# Reshaping a minibinder against HslV

The starting design is a helical, 76-residue minibinder that rests against a largely helical surface of HslV, an ATP-dependent protease subunit from Mannheimia haemolytica.

Target sequence: TTIVCVRKDGKVAIGGDGQATLGNCIEKGTVRKVRRLYKDKVVTGFAGSTADAFILRDLFEKKLELHQGHLVKSAVELAKEWRTERALRRLEAMMIVANDSEFLLVSGSGDVIEPEQDVLAIGSGGNYAKAAALALLRTENNLSAKEIVAEALKIAGDIDIYSNYNHVIEEV

Starting design: HLHMSTYRRLVYRQARGPDADRALDRYYSIVQGYVEGELSYDEMRRLLQELVDKFGLDIDVDRFARDMERAVAEFR

Binder Met4, Val31, Val35, Ala71, Val72 and Phe75 gather around target Phe54. Helix 1 hydrogen-bonds to target Asp58, while helix 2 stretches from target Ala51 to Ala87. Below, residues belong to the binder unless marked as the target's.

All structures and outcomes here are computed, and none has been checked by experiment.

## Histidine 3 to arginine, methionine 4 to isoleucine

Problem: How would these swaps at the entrance to helix 1 change the interaction with the target?

Solution: They likely wouldn't change predicted binding. Arg3 replaces a hydrogen bond to target Glu65 with salt bridges to target Asp58, Glu61 and Glu65. Ile4 still touches target Phe54 but loses the backbone hydrogen bond to target Asp58. Gains and losses may cancel, and the starting design remains the current lead.

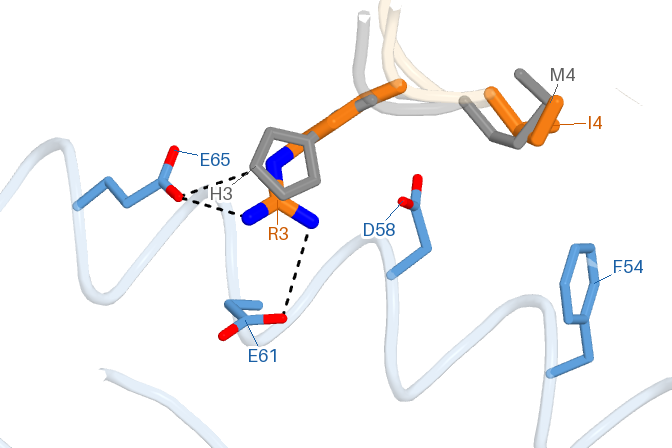
Histidine 3 to arginine and methionine 4 to isoleucine, with old side chains gray, new ones orange, and target Phe54, Asp58, Glu61 and Glu65 blue. Here and below, any dashes link polar atoms that lie close in one sampled model; the text counts only contacts that most of the models share.

## Serine 5 to threonine, arginine 8 to leucine

Problem: If these helix 1 swaps were adopted, would they be worth keeping?

Solution: Yes, predicted binding improves. Thr5 adds a side-chain hydrogen bond to target Asp58 and leans on target Leu59 instead of Lys62. Leu8 trades arginine's salt bridge with target Glu81 for nonpolar contact with target Ile55, Ala87 and Leu88, a patch that plausibly suits leucine. Either swap could be responsible, and both enter the current lead.

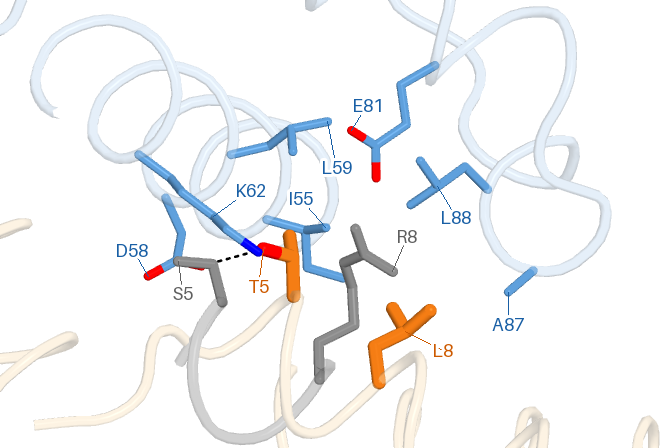
Serine 5 to threonine and arginine 8 to leucine, with target Ile55, Asp58, Leu59, Glu81, Ala87 and Leu88.

## Histidine 3 to arginine, tyrosine 12 to phenylalanine

Problem: Plainly put, does this pair help or harm binding?

Solution: Neither, really, in the prediction. Arg3 forms salt bridges with target Asp58 and Glu65, which histidine already contacts. In helix 1, Phe12 lies against target Arg86 and Ala87 as tyrosine does, suggesting the hydroxyl adds little. Neither swap is kept.

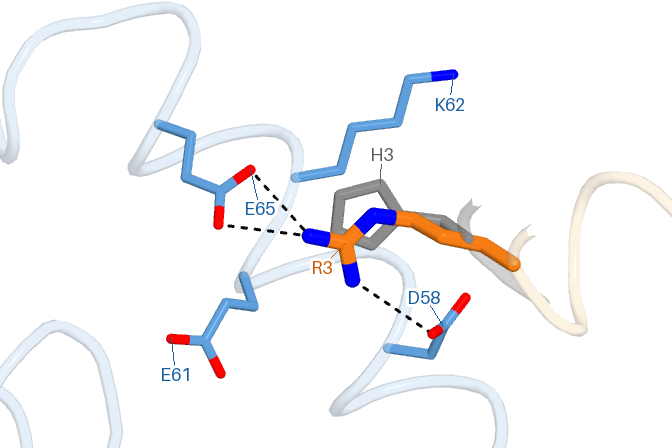
Histidine 3 to arginine, with target Asp58, Glu61, Lys62 and Glu65.

## Aspartate 25 to glutamate, valine 35 to tyrosine

Problem: Gain, loss or no change from these helix 2 swaps?

Solution: A large predicted loss. In the current lead, Asp25 pairs with target Arg90 and Val35 sits against target Phe54. The mutant cannot be placed reliably, so its contacts are unknown. Tyrosine may be too bulky here, but the swaps are not separated, and both are dropped.

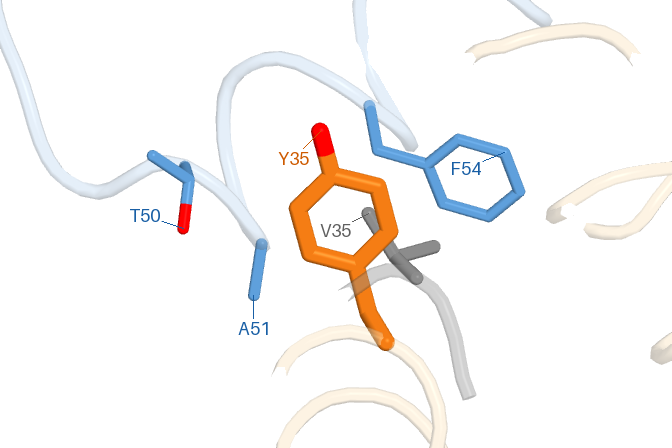
Valine 35 to tyrosine, with target Thr50, Ala51 and Phe54.

## Histidine 3 to isoleucine, arginine 9 to phenylalanine

Problem: How would these nonpolar replacements change the interaction?

Solution: They are predicted to weaken it. Ile3 cannot make histidine's hydrogen bond to target Glu65 and only grazes target Asp58. In helix 1, Phe9 gives up the salt bridge with target Glu81 to rest on target Glu85, Ala87 and Leu88. The new packing apparently fails to repay the lost polar contacts, and the current lead stands.

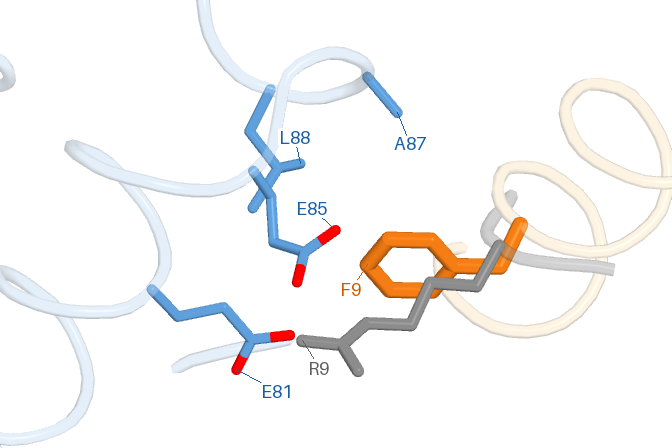
Arginine 9 to phenylalanine, with target Glu81, Glu85, Ala87 and Leu88.

## Valine 35 to tyrosine, glutamate 36 to serine

Problem: Would these neighboring helix 2 swaps be worth keeping?

Solution: No, predicted binding declines sharply. Val35 and Glu36 touch target Phe54 and Thr50 respectively, but the mutant has no trustworthy bound arrangement to compare. Both mutants carrying Tyr35 fare this way, which suggests crowding near target Phe54, although tyrosine is never tried alone.

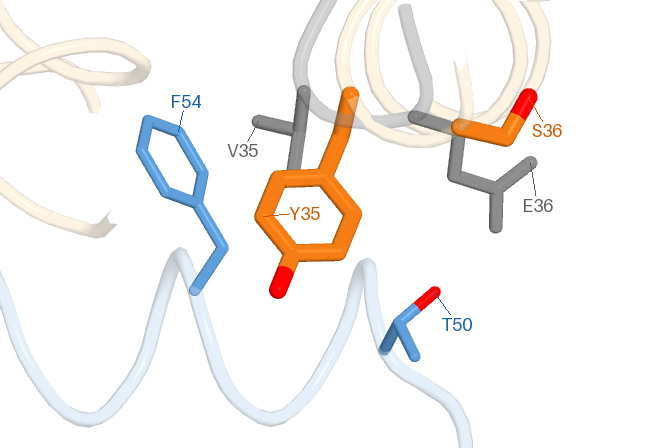
Valine 35 to tyrosine and glutamate 36 to serine, with target Thr50 and Phe54.

## Methionine 4 to arginine

Problem: Does arginine at this helix 1 position help or harm binding?

Solution: It harms predicted binding. Methionine covers target Phe54 and makes a backbone hydrogen bond to target Asp58, whereas arginine merely brushes that aspartate. Nearby, His3 loses its hydrogen bond to target Glu65, and Thr5 its backbone bond to target Asp58. The position seems to need nonpolar bulk despite its acidic surroundings, and Met4 stays.

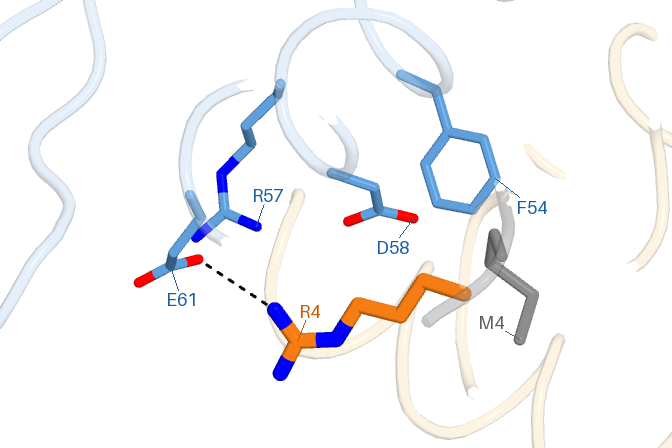
Methionine 4 to arginine, with target Phe54, Arg57, Asp58 and Glu61.

## Leucine 24 to serine, glutamine 32 to methionine

Problem: Gain, loss or no change from this helix 2 pair?

Solution: A predicted loss. Small, polar Ser24 gives up leucine's contact with target Ala87 and scarcely reaches target Arg90, while Met32 meets target Ala51 as glutamine does. Leu8 also loses touch with target Ile55 and Leu88. Reduced nonpolar packing is a likely cause, and neither swap is kept.

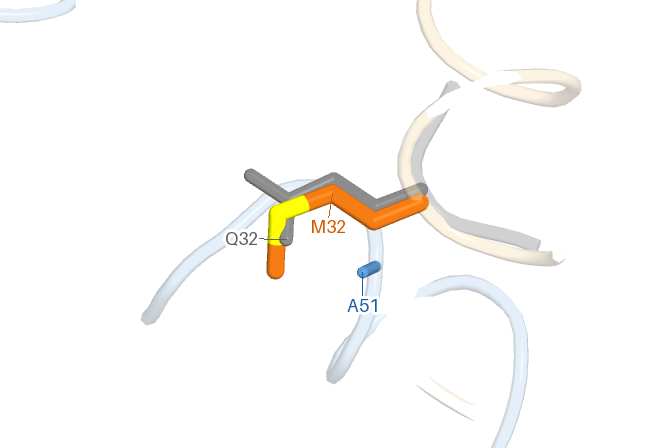
Glutamine 32 to methionine, with target Ala51.

## Histidine 3 to arginine

Problem: How would this loop swap alone change the interaction?

Solution: It likely wouldn't change modelled binding. Arginine again bridges to target Asp58 and Glu65, but histidine's contact with target Glu61 disappears. Salt bridges must compete with water, which may explain why they bring no advantage here. The current lead retains His3.

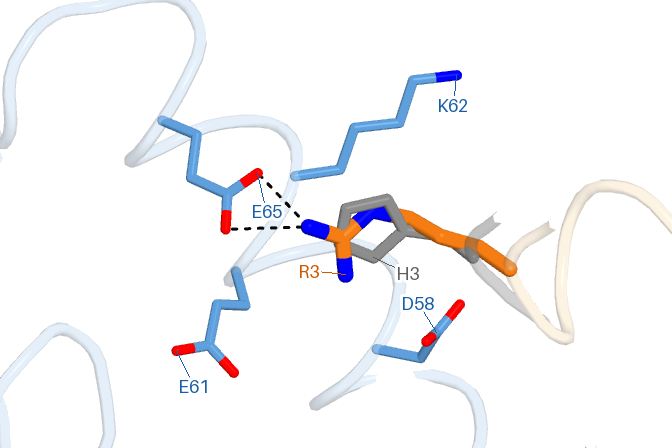
Histidine 3 to arginine, beside target Asp58, Glu61, Lys62 and Glu65.

## Glutamate 74 to arginine

Problem: If this charge reversal in helix 4 were adopted, would it be worth keeping?

Solution: Not especially; predicted binding barely changes. Glutamate only skims target Arg57, while arginine makes a backbone hydrogen bond to it and a salt bridge with target Glu61. However, Thr5 loses a hydrogen bond to target Asp58, perhaps offsetting the gain. Glu74 stays.

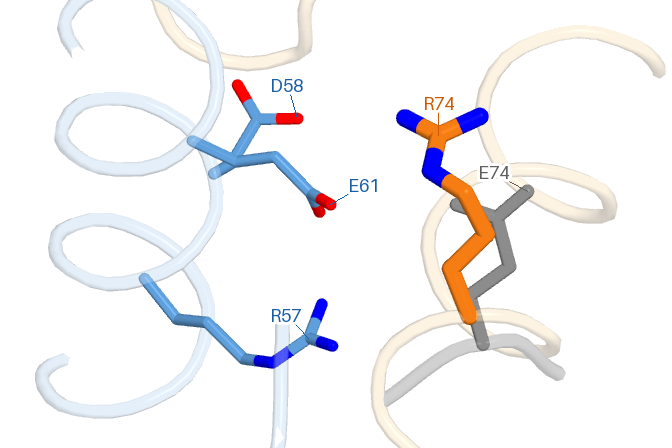
Glutamate 74 to arginine, with target Arg57, Asp58 and Glu61.

## Arginine 9 to glutamate

Problem: Does this charge reversal in helix 1 help or harm binding?

Solution: It helps predicted binding greatly. The salt bridge switches from target Glu81 to target Lys62, on the helix that the binder already grips. That pairing seems to outweigh repulsion from target Glu81, which remains close. Other contacts shift too, with Asp21 gaining a salt bridge to target Arg86, and may contribute. This mutant becomes the current lead.

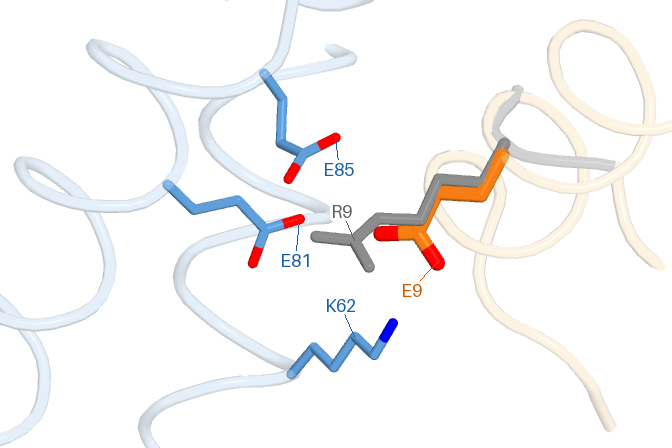
Arginine 9 to glutamate, with target Lys62, Glu81 and Glu85.

## Histidine 3 to arginine, threonine 5 to serine

Problem: Gain, loss or no change from these swaps near the amino terminus?

Solution: A large predicted loss. Arg3 makes its familiar salt bridges, and Ser5 keeps threonine's contacts with target Asp58 and Leu59, so the swapped residues' contacts explain little. Elsewhere, Met4 lets go of target Asp58, and Val31 of target Ile55. Since Arg3 is neutral in an earlier design, threonine's methyl group may matter, though this pair cannot prove it. Both swaps are dropped.

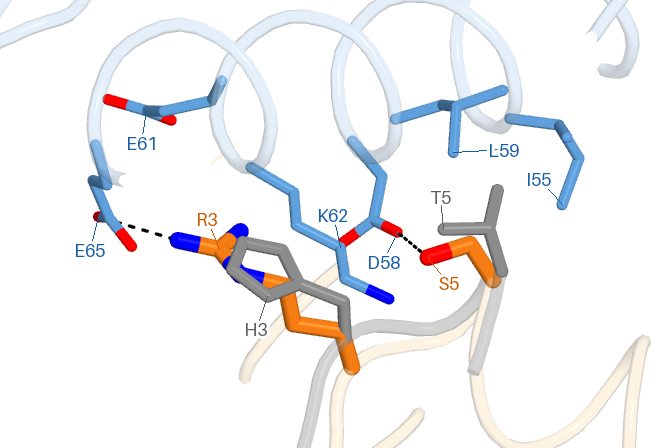
Histidine 3 to arginine and threonine 5 to serine, with target Ile55, Asp58, Leu59 and Glu65.

## Methionine 4 to alanine, leucine 24 to glutamate

Problem: How would these swaps in helices 1 and 2 change the interaction?

Solution: They are expected to weaken it greatly. Ala4 still touches target Phe54, and Glu24 keeps leucine's partners while adding a salt bridge with target Arg90. However, Leu8 leaves target Leu88, and Tyr28 loses its hydrogen bond to the backbone of target Ala87. Both swaps remove nonpolar surface, which may loosen the fit. The current lead stands.

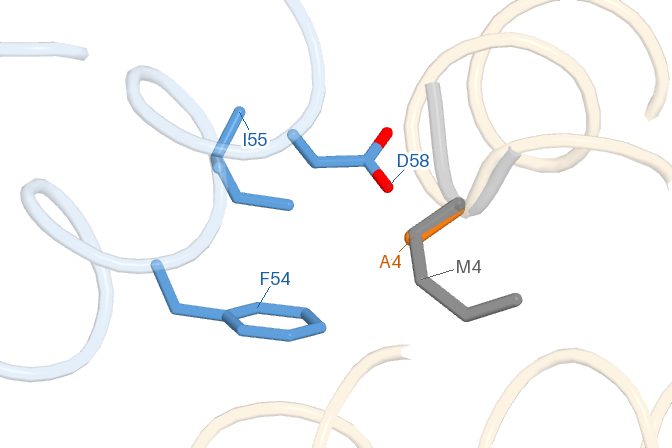
Methionine 4 to alanine, with target Phe54, Ile55 and Asp58.

## Leucine 48 to valine, arginine 63 to glutamate

Problem: Would these swaps in helices 3 and 4 be worth keeping?

Solution: Yes, predicted binding improves. Neither position consistently touches the target before or after, so direct contacts do not explain the gain. Tyr27 newly meets target Ile55, possibly because the binder's helices settle differently. Both swaps join the current lead, with their separate effects unknown.

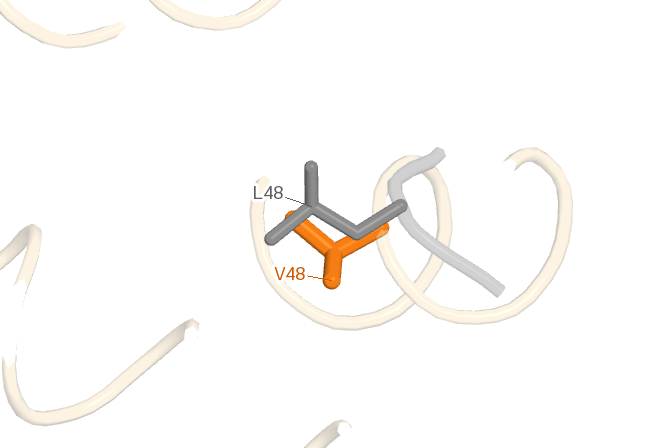
Leucine 48 to valine, with no target residue near enough to show.

## Leucine 24 to alanine, phenylalanine 75 to aspartate

Problem: Do these swaps in helices 2 and 4 help or harm binding?

Solution: They harm predicted binding severely. Ala24 loses leucine's contact with target Ala87. Asp75 keeps the backbone hydrogen bond to target Arg35 and pairs with target Arg57, but forfeits the ring's broad contact with target Arg35, Thr50, Ala53, Phe54 and Arg57. A salt bridge apparently cannot replace the packing lost at both positions, and neither swap is kept.

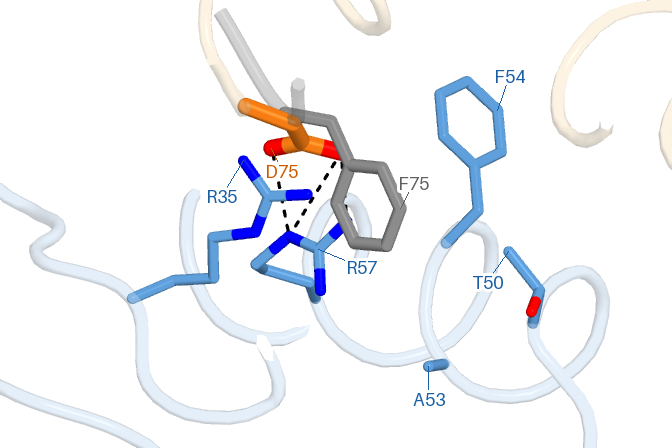
Phenylalanine 75 to aspartate, with target Arg35, Thr50, Ala53, Phe54 and Arg57.

## Glutamate 9 to aspartate, tyrosine 28 to phenylalanine

Problem: Gain, loss or no change from these swaps in helices 1 and 2?

Solution: A predicted loss. Asp9, shorter by a carbon, no longer reaches target Lys62. Phe28 still lies against target Arg90 and Leu91 but lacks the hydroxyl that bonds to the backbone of target Ala87. Either missing interaction could account for the decline, and the current lead is unchanged.

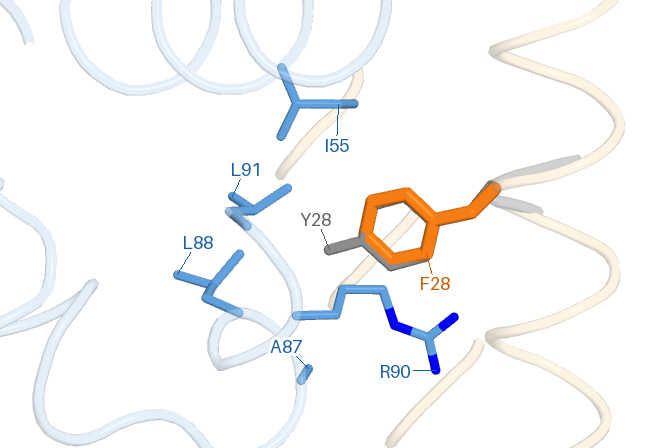
Tyrosine 28 to phenylalanine, with target Ala87, Leu88, Arg90 and Leu91.

## The resulting design and what HslV wants

The best design carries serine 5 to threonine, arginine 8 to leucine, arginine 9 to glutamate, leucine 48 to valine and arginine 63 to glutamate. It is predicted to bind far better than the start, with a confidently modelled interface.

Final design: HLHMTTYLELVYRQARGPDADRALDRYYSIVQGYVEGELSYDEMRRLVQELVDKFGLDIDVDEFARDMERAVAEFR

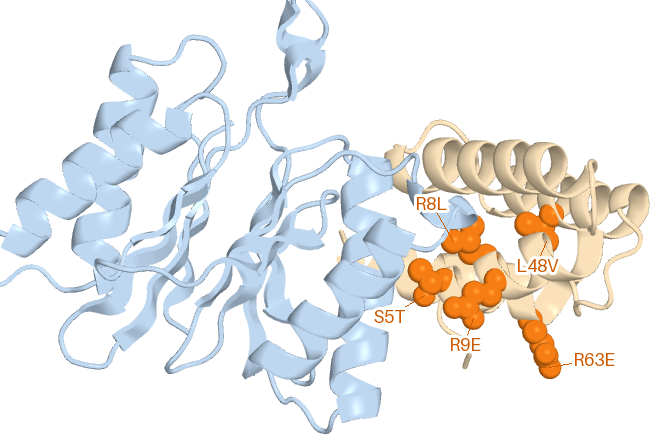
The final complex, with the target pale blue, the binder pale orange and side chains that differ from the start as orange spheres.

The predictions favor a nonpolar collar around target Phe54, formed by Met4, Val31, Val35, Ala71, Val72 and Phe75. Position 4 appears to need nonpolar bulk, position 35 a compact side chain and position 75 a broad ring. Near target Ala87 and Leu88, the favored designs have leucines at 8 and 24, plus Tyr28 with its hydroxyl bonded to the target backbone.

Among polar contacts, the predictions favor threonine at 5 for target Asp58 and, most clearly, glutamate at 9 to reach target Lys62. Histidine suffices at 3, where arginine brings no gain. Val48 and Glu63 are favored as a pair, probably indirectly.

The predictions argue against arginine at 4 and, on evidence from paired swaps, against tyrosine at 35, shorter side chains at 5 and 9, and small or charged residues at 24 and 75. Above all, they disfavor giving up nonpolar packing in exchange for an extra salt bridge.